# Side-chain swaps in a nanobody against a RelE/StbE toxin

The target is an addiction module toxin of the RelE/StbE family, from the Patescibacteria group.

Target sequence: MQNKYFVYIPKKPRKSVIKIPQPWQKRILDVLTALETNPFLGEKMHADMADRRKIVIWPYRIIYRIKEKEGIIEVLEIDHRQNMPYK

Starting nanobody binder, numbered sequentially along the chain: QVQLQESGGGLVQAGGSLRLSCAASGISLSNNVLAWYRQTPGKQRERIAIIDSQGMTKYVDSVKGRFTISRDDAKNTMYLQMNSLIPEDTAVYYCNLIRLEGGDSDDFWGRGTQVTVSS

Backbone model:
């Protein structure tokens, strides 16, 4: 039985995380690794983003989506909180 | 019509190697996530290897170091190179294509190919 999710980091969020300075980059990567076995770690988002979850590693935020049937976590965004379209 | 067709299975002695192929028609492999599963009678299918559109791979511990998943998007074919085979690798092997679109996703499966490893 597969008991790990595959964390898929598309090109855009992957480029974002590479530019993030230490120690936040390592903290973000550690959290992404933790999602492999703890996919529901992030907080459910609301309204038109209810299919997504967020994790805050201040001053950064990770937004992701769980594809439970496929066993995949799709990382949608990794960005500085002040650059987000909503606060 | 989307079809995935496995080939390359068969009987092999322990310690031997096989290369499985999965050819797709009716859908492009490009930009999609691909996986190999295997199943023994009476057990659930197990995902043993996965590769994303950027070439990032993951394996279950029981095959790590022995099996290699790869993709050739130009040939619309993915592969599983299986080395150092042991009798416990005996199973039906399935290829799987996962299409991720916005909030929804589709997955597609091949018919499976039997691999039998004799001691």
């Amino acid at each position: 039985m597969q008991n790990k999710y595959f964390v898929y980091i598309p090109k855009k969020p992957r480029k974002s995380v590479i530019k993030i300075p230490q120690p936040w980059q390592k903290r973000i990567l550690d959290v992404l690794t933790a999602l492999e076995t703890n996919p529901f770690l992030g907080e459910k988002m609301h309204a038109d983003m209810a299919d997504r979850r967020k994790i805050v590693i201040w001053p950064y935020r990770i937004i992701y989506r769980i594809k439970e049937k496929e066993g995949i976590i799709e990382v949608l965004e990794i960005d500085h909180r002040q650059n987000m379209p909503y606060k | 019509q989307v079809q995935l067709q496995e080939s390359g299975g068969g009987l092999v002695q322990a310690g031997g190697s096989l290369r499985l192929s999965c050819a797709a028609s009716g859908i492009s492999l490009s930009n999609n996530v691909l996986a190999w599963y295997r199943q023994t009678p009476g057990k659930q299918r197990e995902r043993i290897a996965i590769i994303d559109s950027q070439g990032m791979t993951k394996y279950v511990d029981s095959v790590k170091g022995r099996f290699t998943i790869s993709r050739d998007d130009a040939k619309n074919t993915m592969y599983l190179q299986m080395n150092s085979l042991i009798p416990e690798d005996t199973a039906v092997y399935y290829c799987n294509l996962i299409r991720l679109e916005g909030g929804d996703s589709d997955d597609f499966w091949g018919r499976g190919t039997q691999v039998t490893v004799s001691s």

Every structure and binding outcome described here is a computational prediction, not a measurement.

1. Q: Binder Asp107, in CDR3, has no lasting contact with the target. What does Asp107Asn do? A: It is predicted to stabilize the complex, and this candidate becomes the working design. Asn107 hydrogen-bonds to target Glu70, and the backbone of binder Asp104 gains a hydrogen bond to target Lys67. A neutral donor probably suits the nearby glutamate better than another negative charge.

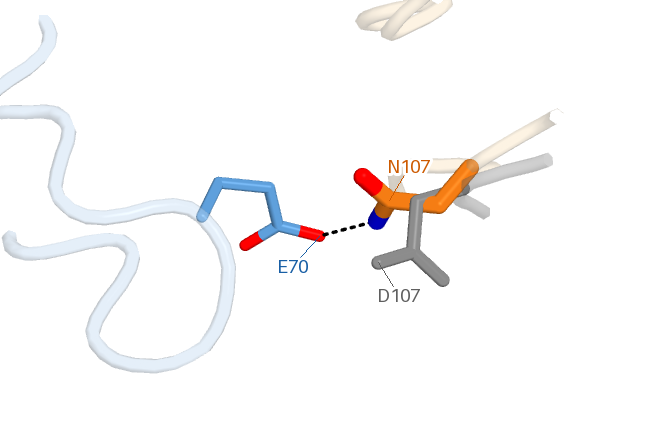
Asp107Asn beside target Glu70, with the old side chain gray, the new one orange and the target residue blue. The close-ups each come from a single predicted structure, whose polar contacts are dashed; a bond that most other predictions lack is treated as absent in the text.

2. Q: In CDR2, binder Ser53 hydrogen-bonds to target Tyr8. How does Ser53Asp fare? A: The prediction is a more stable complex, so the swap joins the working design. Asp53 keeps the hydrogen bond and also rests against the tyrosine, a closer fit that may explain the gain.

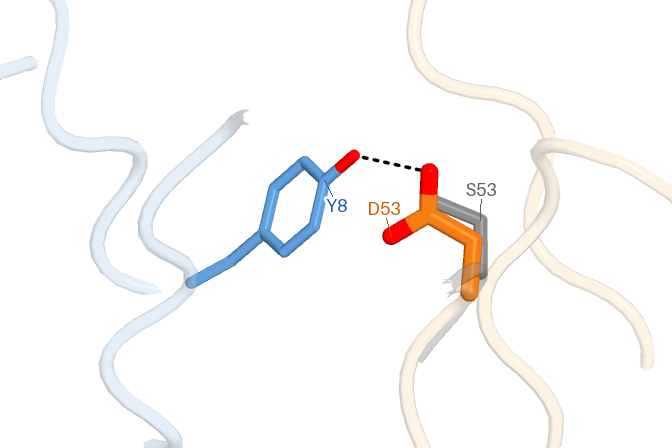
Ser53Asp beside target Tyr8.

3. Q: Binder Asp52 lies against target Phe6 and Tyr8, while binder Ser105 hydrogen-bonds to target Glu70. What follows from Asp52Phe/Ser105His, in CDR2 and CDR3? A: The pair is predicted to destabilize the complex greatly and is dropped. The nanobody cannot be placed reliably, so its new contacts are unknown. Crowding by a bulky ring is plausible, but either swap could be responsible.

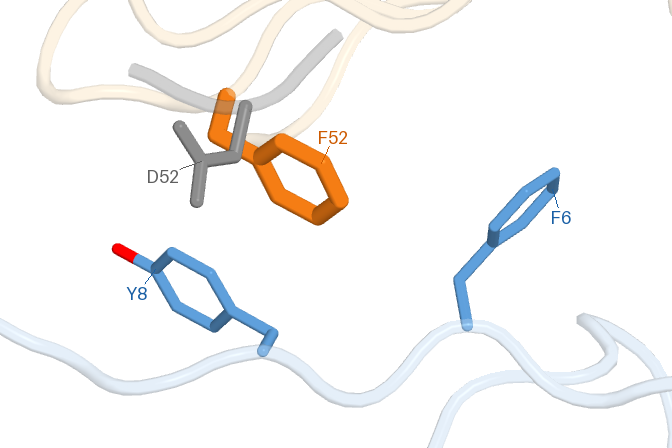
Asp52Phe with target Phe6 and Tyr8.

4. Q: Binder Asp52 touches target Phe6 and Tyr8, and binder Asp53 touches and hydrogen-bonds to that tyrosine. What about Asp52Ser/Asp53Gln? A: Strong destabilization is predicted, and both aspartates stay. Gln53 preserves the tyrosine contacts, but Ser52 reaches only the phenylalanine. Hydrogen bonds from binder Gln54 to target Arg14 and from binder Asp104 to target Lys67 disappear. Removing both negative charges near the arginine may hurt, though the swaps cannot be judged separately.

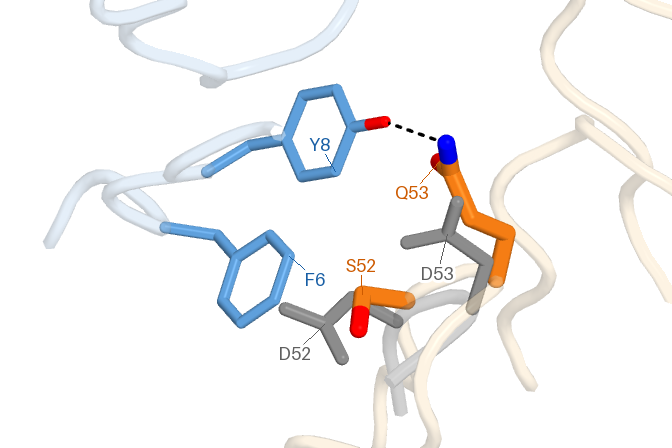
Asp52Ser/Asp53Gln with target Phe6 and Tyr8.

5. Q: Binder Ile98, in CDR3, sits against target Glu70 and Ile72. What is the effect of Ile98Tyr? A: This swap is predicted to destabilize the complex and is not kept. Tyr98 has the same partners, but binder Leu100 and Gly103 lose hold of target Lys67, and binder Gln54 loses its bond to the target Ile9 backbone. The larger ring may push the nanobody out of position.

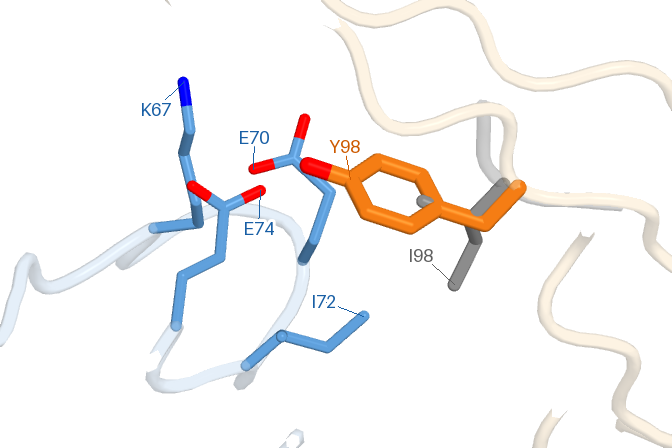
Ile98Tyr among target Lys67, Glu70, Ile72 and Glu74.

6. Q: Binder Asp53 leans on target Tyr8 and hydrogen-bonds to it. What happens with Asp53Tyr? A: The complex is predicted to be much less stable, so Asp53 remains. Tyr53 touches target Tyr8, Pro10 and Lys11 and bonds to the target backbone at Ile9 and Lys11. However, the hydrogen bond to target Tyr8 goes, as do links from binder Gln54, Met56 and Asp104 to target Ile9, Phe6 and Lys67, respectively. The ring seems to gain its contacts at the expense of the existing fit.

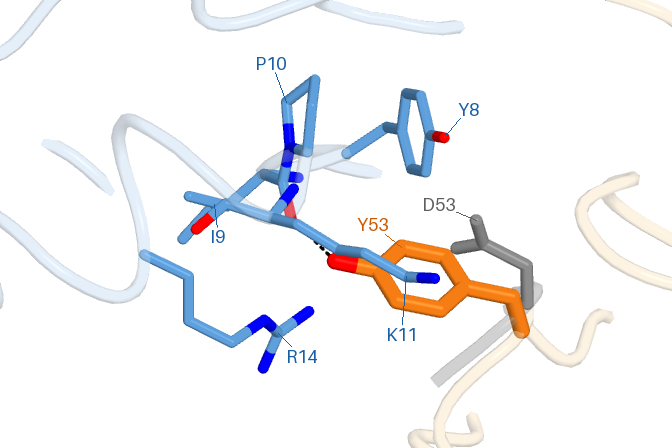
Asp53Tyr with target Tyr8, Ile9, Pro10, Lys11 and Arg14.

7. Q: Binder Asp52 meets the rings of target Phe6 and Tyr8. How does Asp52Gln compare? A: It is predicted to destabilize the complex and is set aside. Gln52 keeps both rings and bonds to the target Ile9 backbone in place of binder Gln54. Binder Asp53 leaves target Tyr8 for a salt bridge with target Arg14. The longer side chain appears to rearrange CDR2 unfavorably.

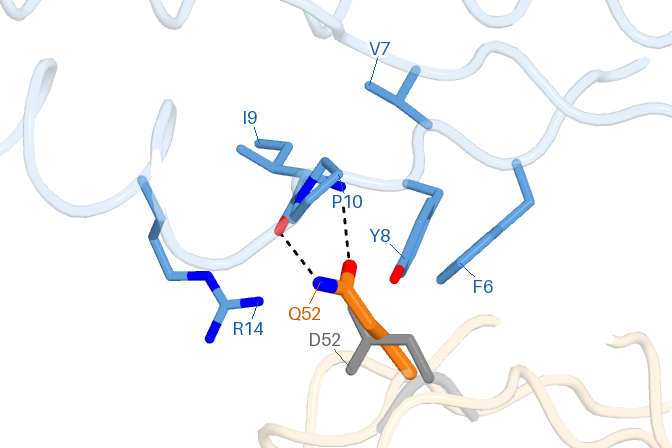
Asp52Gln with target Phe6 through Pro10 and Arg14.

8. Q: Binder Ile50, in CDR2, rests on target Phe6. What comes of Ile50Lys? A: A large destabilization is predicted, and Ile50 stays. No dependable binding arrangement emerges. A likely cause is the cost of burying a charge where a hydrophobic side chain covers the aromatic ring.

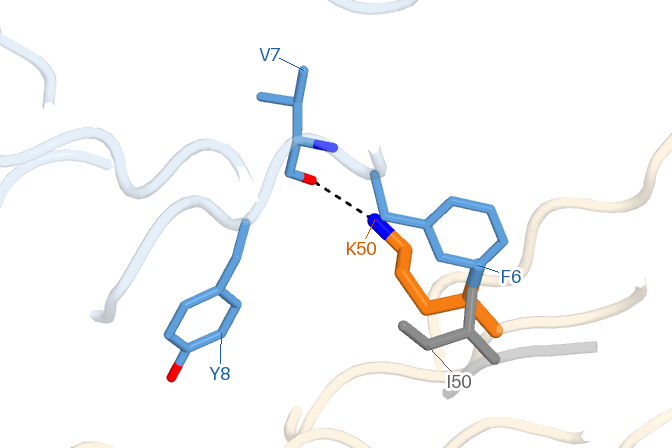
Ile50Lys with target Phe6, Val7 and Tyr8.

9. Q: Binder Glu101, in CDR3, has no regular partner on the target. What does Glu101Gly do? A: Predicted stability is essentially unchanged, and the swap is not adopted. Gly101 also lacks a partner, which suggests this side chain matters little. Binder Asp104 loses its backbone bond to target Lys67 at no evident cost.

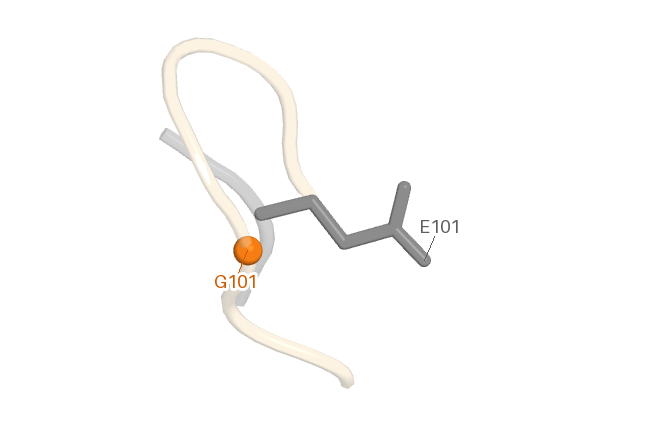
Glu101Gly, with no target residue near enough to draw.

10. Q: With binder Asp52 lying against target Phe6 and Tyr8, how does Asp52Ala fare? A: The swap is predicted to destabilize the complex and is discarded. Ala52 still touches both rings, but binder Gln54 no longer bonds to the target Ile9 backbone. The aspartate may help shape CDR2 in a way a methyl group cannot.

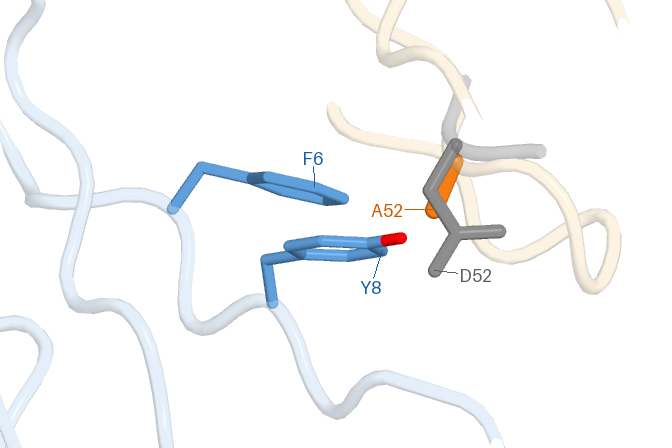
Asp52Ala with target Phe6 and Tyr8.

11. Q: Binder Leu100, in CDR3, contacts target Tyr8 and Lys67. What about Leu100Ile? A: The complex is predicted to be about as stable as before, and the working design keeps leucine. Ile100 retains target Tyr8 and trades target Lys67 for Ile72 and Glu74, while binder Asp104 loses its bond to that lysine. Either hydrophobic shape apparently fits.

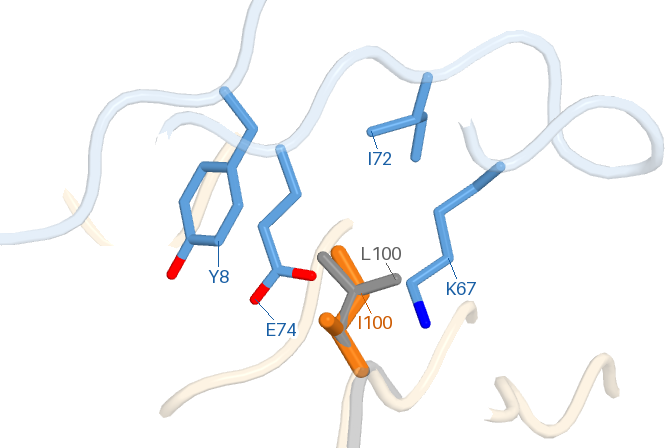
Leu100Ile among target Tyr8, Lys67, Ile72 and Glu74.

12. Q: Binder Ile50 touches target Phe6. What is the effect of Ile50Gln? A: It is predicted to destabilize the complex severely and is dropped. Gln50 still meets the ring, and binder Arg47 moves against target Phe6 and Gly71, but binder Asp52 and Met56 lose the phenylalanine. Together with the lysine result, this suggests that the site needs a nonpolar side chain.

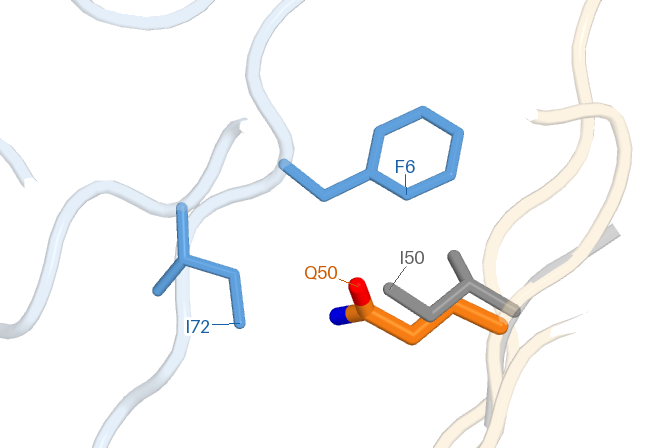
Ile50Gln with target Phe6 and Ile72.

13. Q: Binder Asp52 adjoins target Phe6 and Tyr8. What follows from Asp52Ile? A: Predicted stability falls sharply, so aspartate stays. The nanobody's placement is too uncertain for contacts to explain why. A branched hydrophobic residue may distort this loop, even with aromatic partners close by.

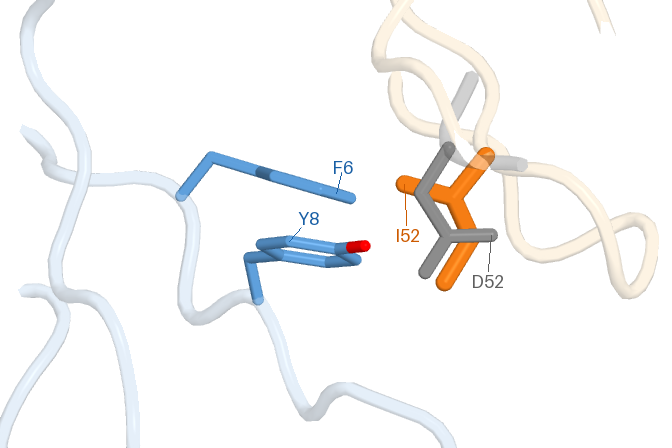
Asp52Ile with target Phe6 and Tyr8.

14. Q: Binder Gln54, in CDR2, touches target Lys11 and Arg14 and hydrogen-bonds to that arginine and the target Ile9 backbone. How does Gln54Val compare? A: It is predicted to be roughly neutral and is not carried forward. Val54 touches only target Arg14, which gains a salt bridge with binder Asp53. That bridge may offset the losses, which include binder Met56 leaving target Phe6 and binder Asp104 releasing target Lys67.

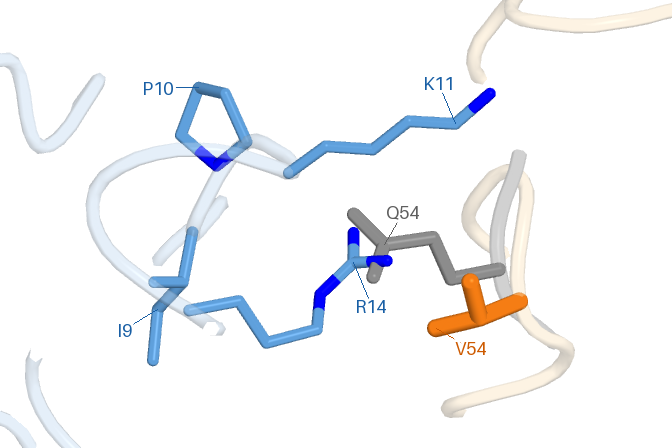
Gln54Val with target Ile9, Pro10, Lys11 and Arg14.

15. Q: Binder Asn107 hydrogen-bonds to target Glu70. What happens with Asn107Tyr? A: Destabilization is predicted, and asparagine remains. Tyr107 lies against target Lys69 and Glu70 without the hydrogen bond, and binder Leu100 and Asp104 lose target Lys67. A compact amide probably meets the glutamate better than a long aromatic side chain.

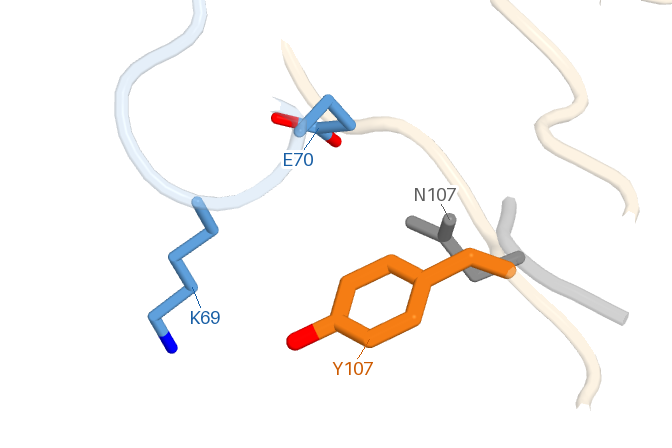
Asn107Tyr with target Lys69 and Glu70.

16. Q: In the working design, Val33 of CDR1 touches target Tyr8, while binder Glu101 has no lasting target contact. What comes of Val33Ile/Glu101Leu? A: Together they are predicted to stabilize the complex, and both enter the working design. Ile33 spans target Tyr8 and Ile72, binder Leu100 reaches target Glu74, and Leu101 remains unengaged. Fuller hydrophobic contact at position 33 is a plausible reason, but neither swap is tested alone.

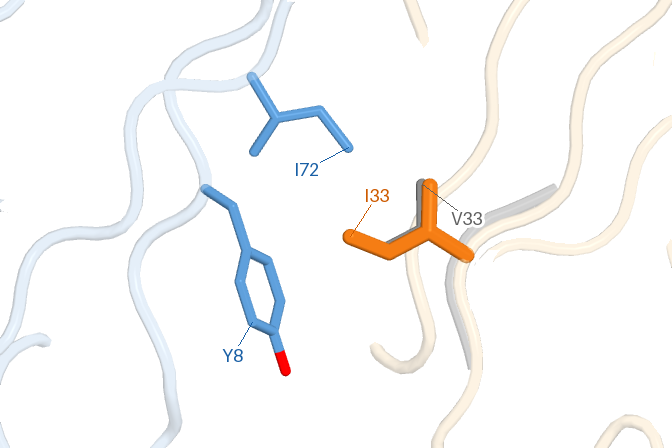
Val33Ile with target Tyr8 and Ile72.

17. Q: Binder Gly103, in CDR3, hydrogen-bonds through its backbone to target Lys67. What does Gly103Ala do? A: Little change in stability is predicted, and glycine stays. Ala103 keeps the bond, presumably because it needs no particular side chain. Binder Ser105 moves its hydrogen bond from target Glu70 to target Lys67 while resting against the glutamate.

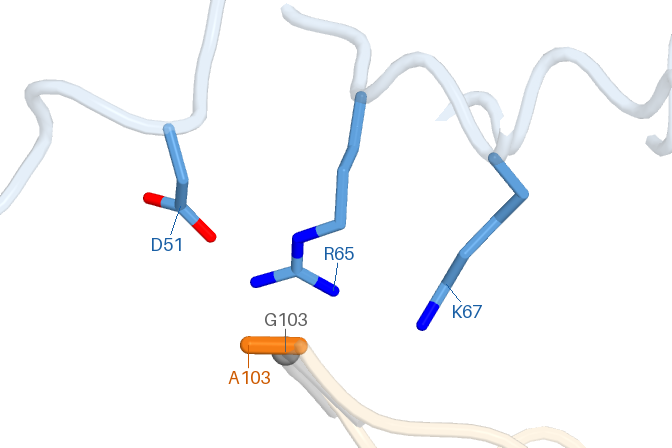
Gly103Ala with target Asp51, Arg65 and Lys67.

18. Q: Binder Asp53 touches and hydrogen-bonds to target Tyr8, and the binder Gly103 backbone bonds to target Lys67. How does Asp53Asn/Gly103Val fare? A: The pair is predicted to leave stability about the same and is not adopted. Both positions keep their contacts, Val103 also touches target Asp51, and binder Ser105 shifts as in the previous candidate. The charge at position 53 may be dispensable, although opposing effects of the swaps could cancel.

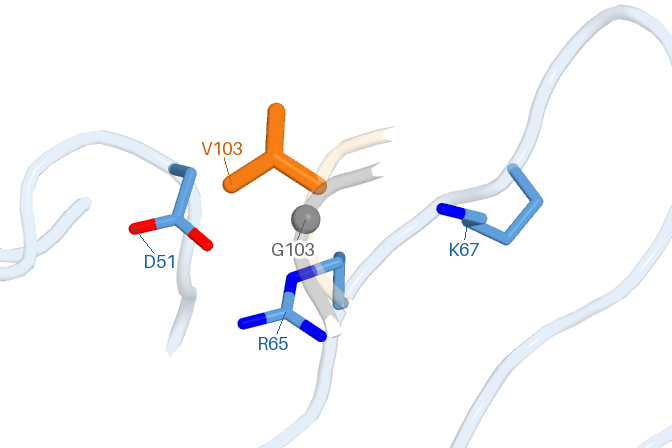
Gly103Val with target Asp51, Arg65 and Lys67.

The best design overall is candidate 16, carrying Val33Ile/Ser53Asp/Glu101Leu/Asp107Asn. It is predicted to form a far more stable complex than the starting nanobody, and its interface is modelled with confidence.

Final sequence: QVQLQESGGGLVQAGGSLRLSCAASGISLSNNILAWYRQTPGKQRERIAIIDDQGMTKYVDSVKGRFTISRDDAKNTMYLQMNSLIPEDTAVYYCNLIRLLGGDSDNFWGRGTQVTVSS

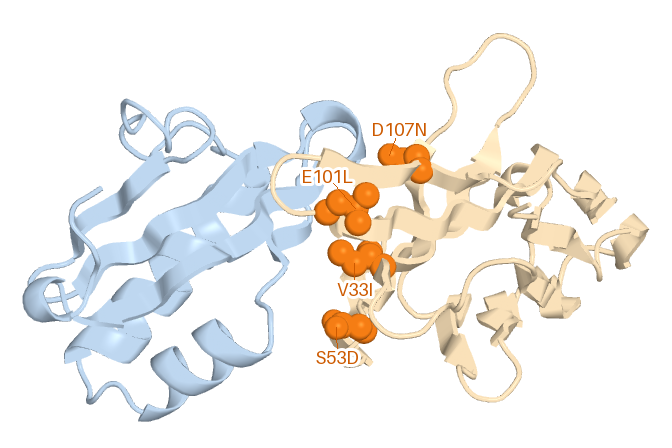
The whole final complex, with the target pale blue, the binder pale orange and side chains that differ from the start as orange spheres.

The predictions favor a binder that fits closely over target Phe6, Tyr8 and Ile72. Aliphatic binder residues suit this surface: isoleucine at 50 and 98, leucine or isoleucine at 100, and isoleucine at 33, which is tested only alongside Leu101. In CDR2, Asp52 outperforms every replacement tried, and position 53 favors aspartate, or possibly asparagine, that both touches and hydrogen-bonds to target Tyr8.

Around this patch, the predictions favor binder Asn107 as a neutral donor to target Glu70, with the CDR3 backbone bonding to target Arg65 and Lys67. Binder Arg47 bonds to the target backbone at Glu70 and Gly71, and binder Lys58 forms a salt bridge with target Glu36, though no swap tests either. Binder positions 54, 101 and 103 tolerate the changes tried. The swaps to avoid, on these predictions, are polar or charged residues at binder position 50, replacements for Asp52, and tyrosine at 53, 98 or 107, where the large ring appears to disturb contacts elsewhere.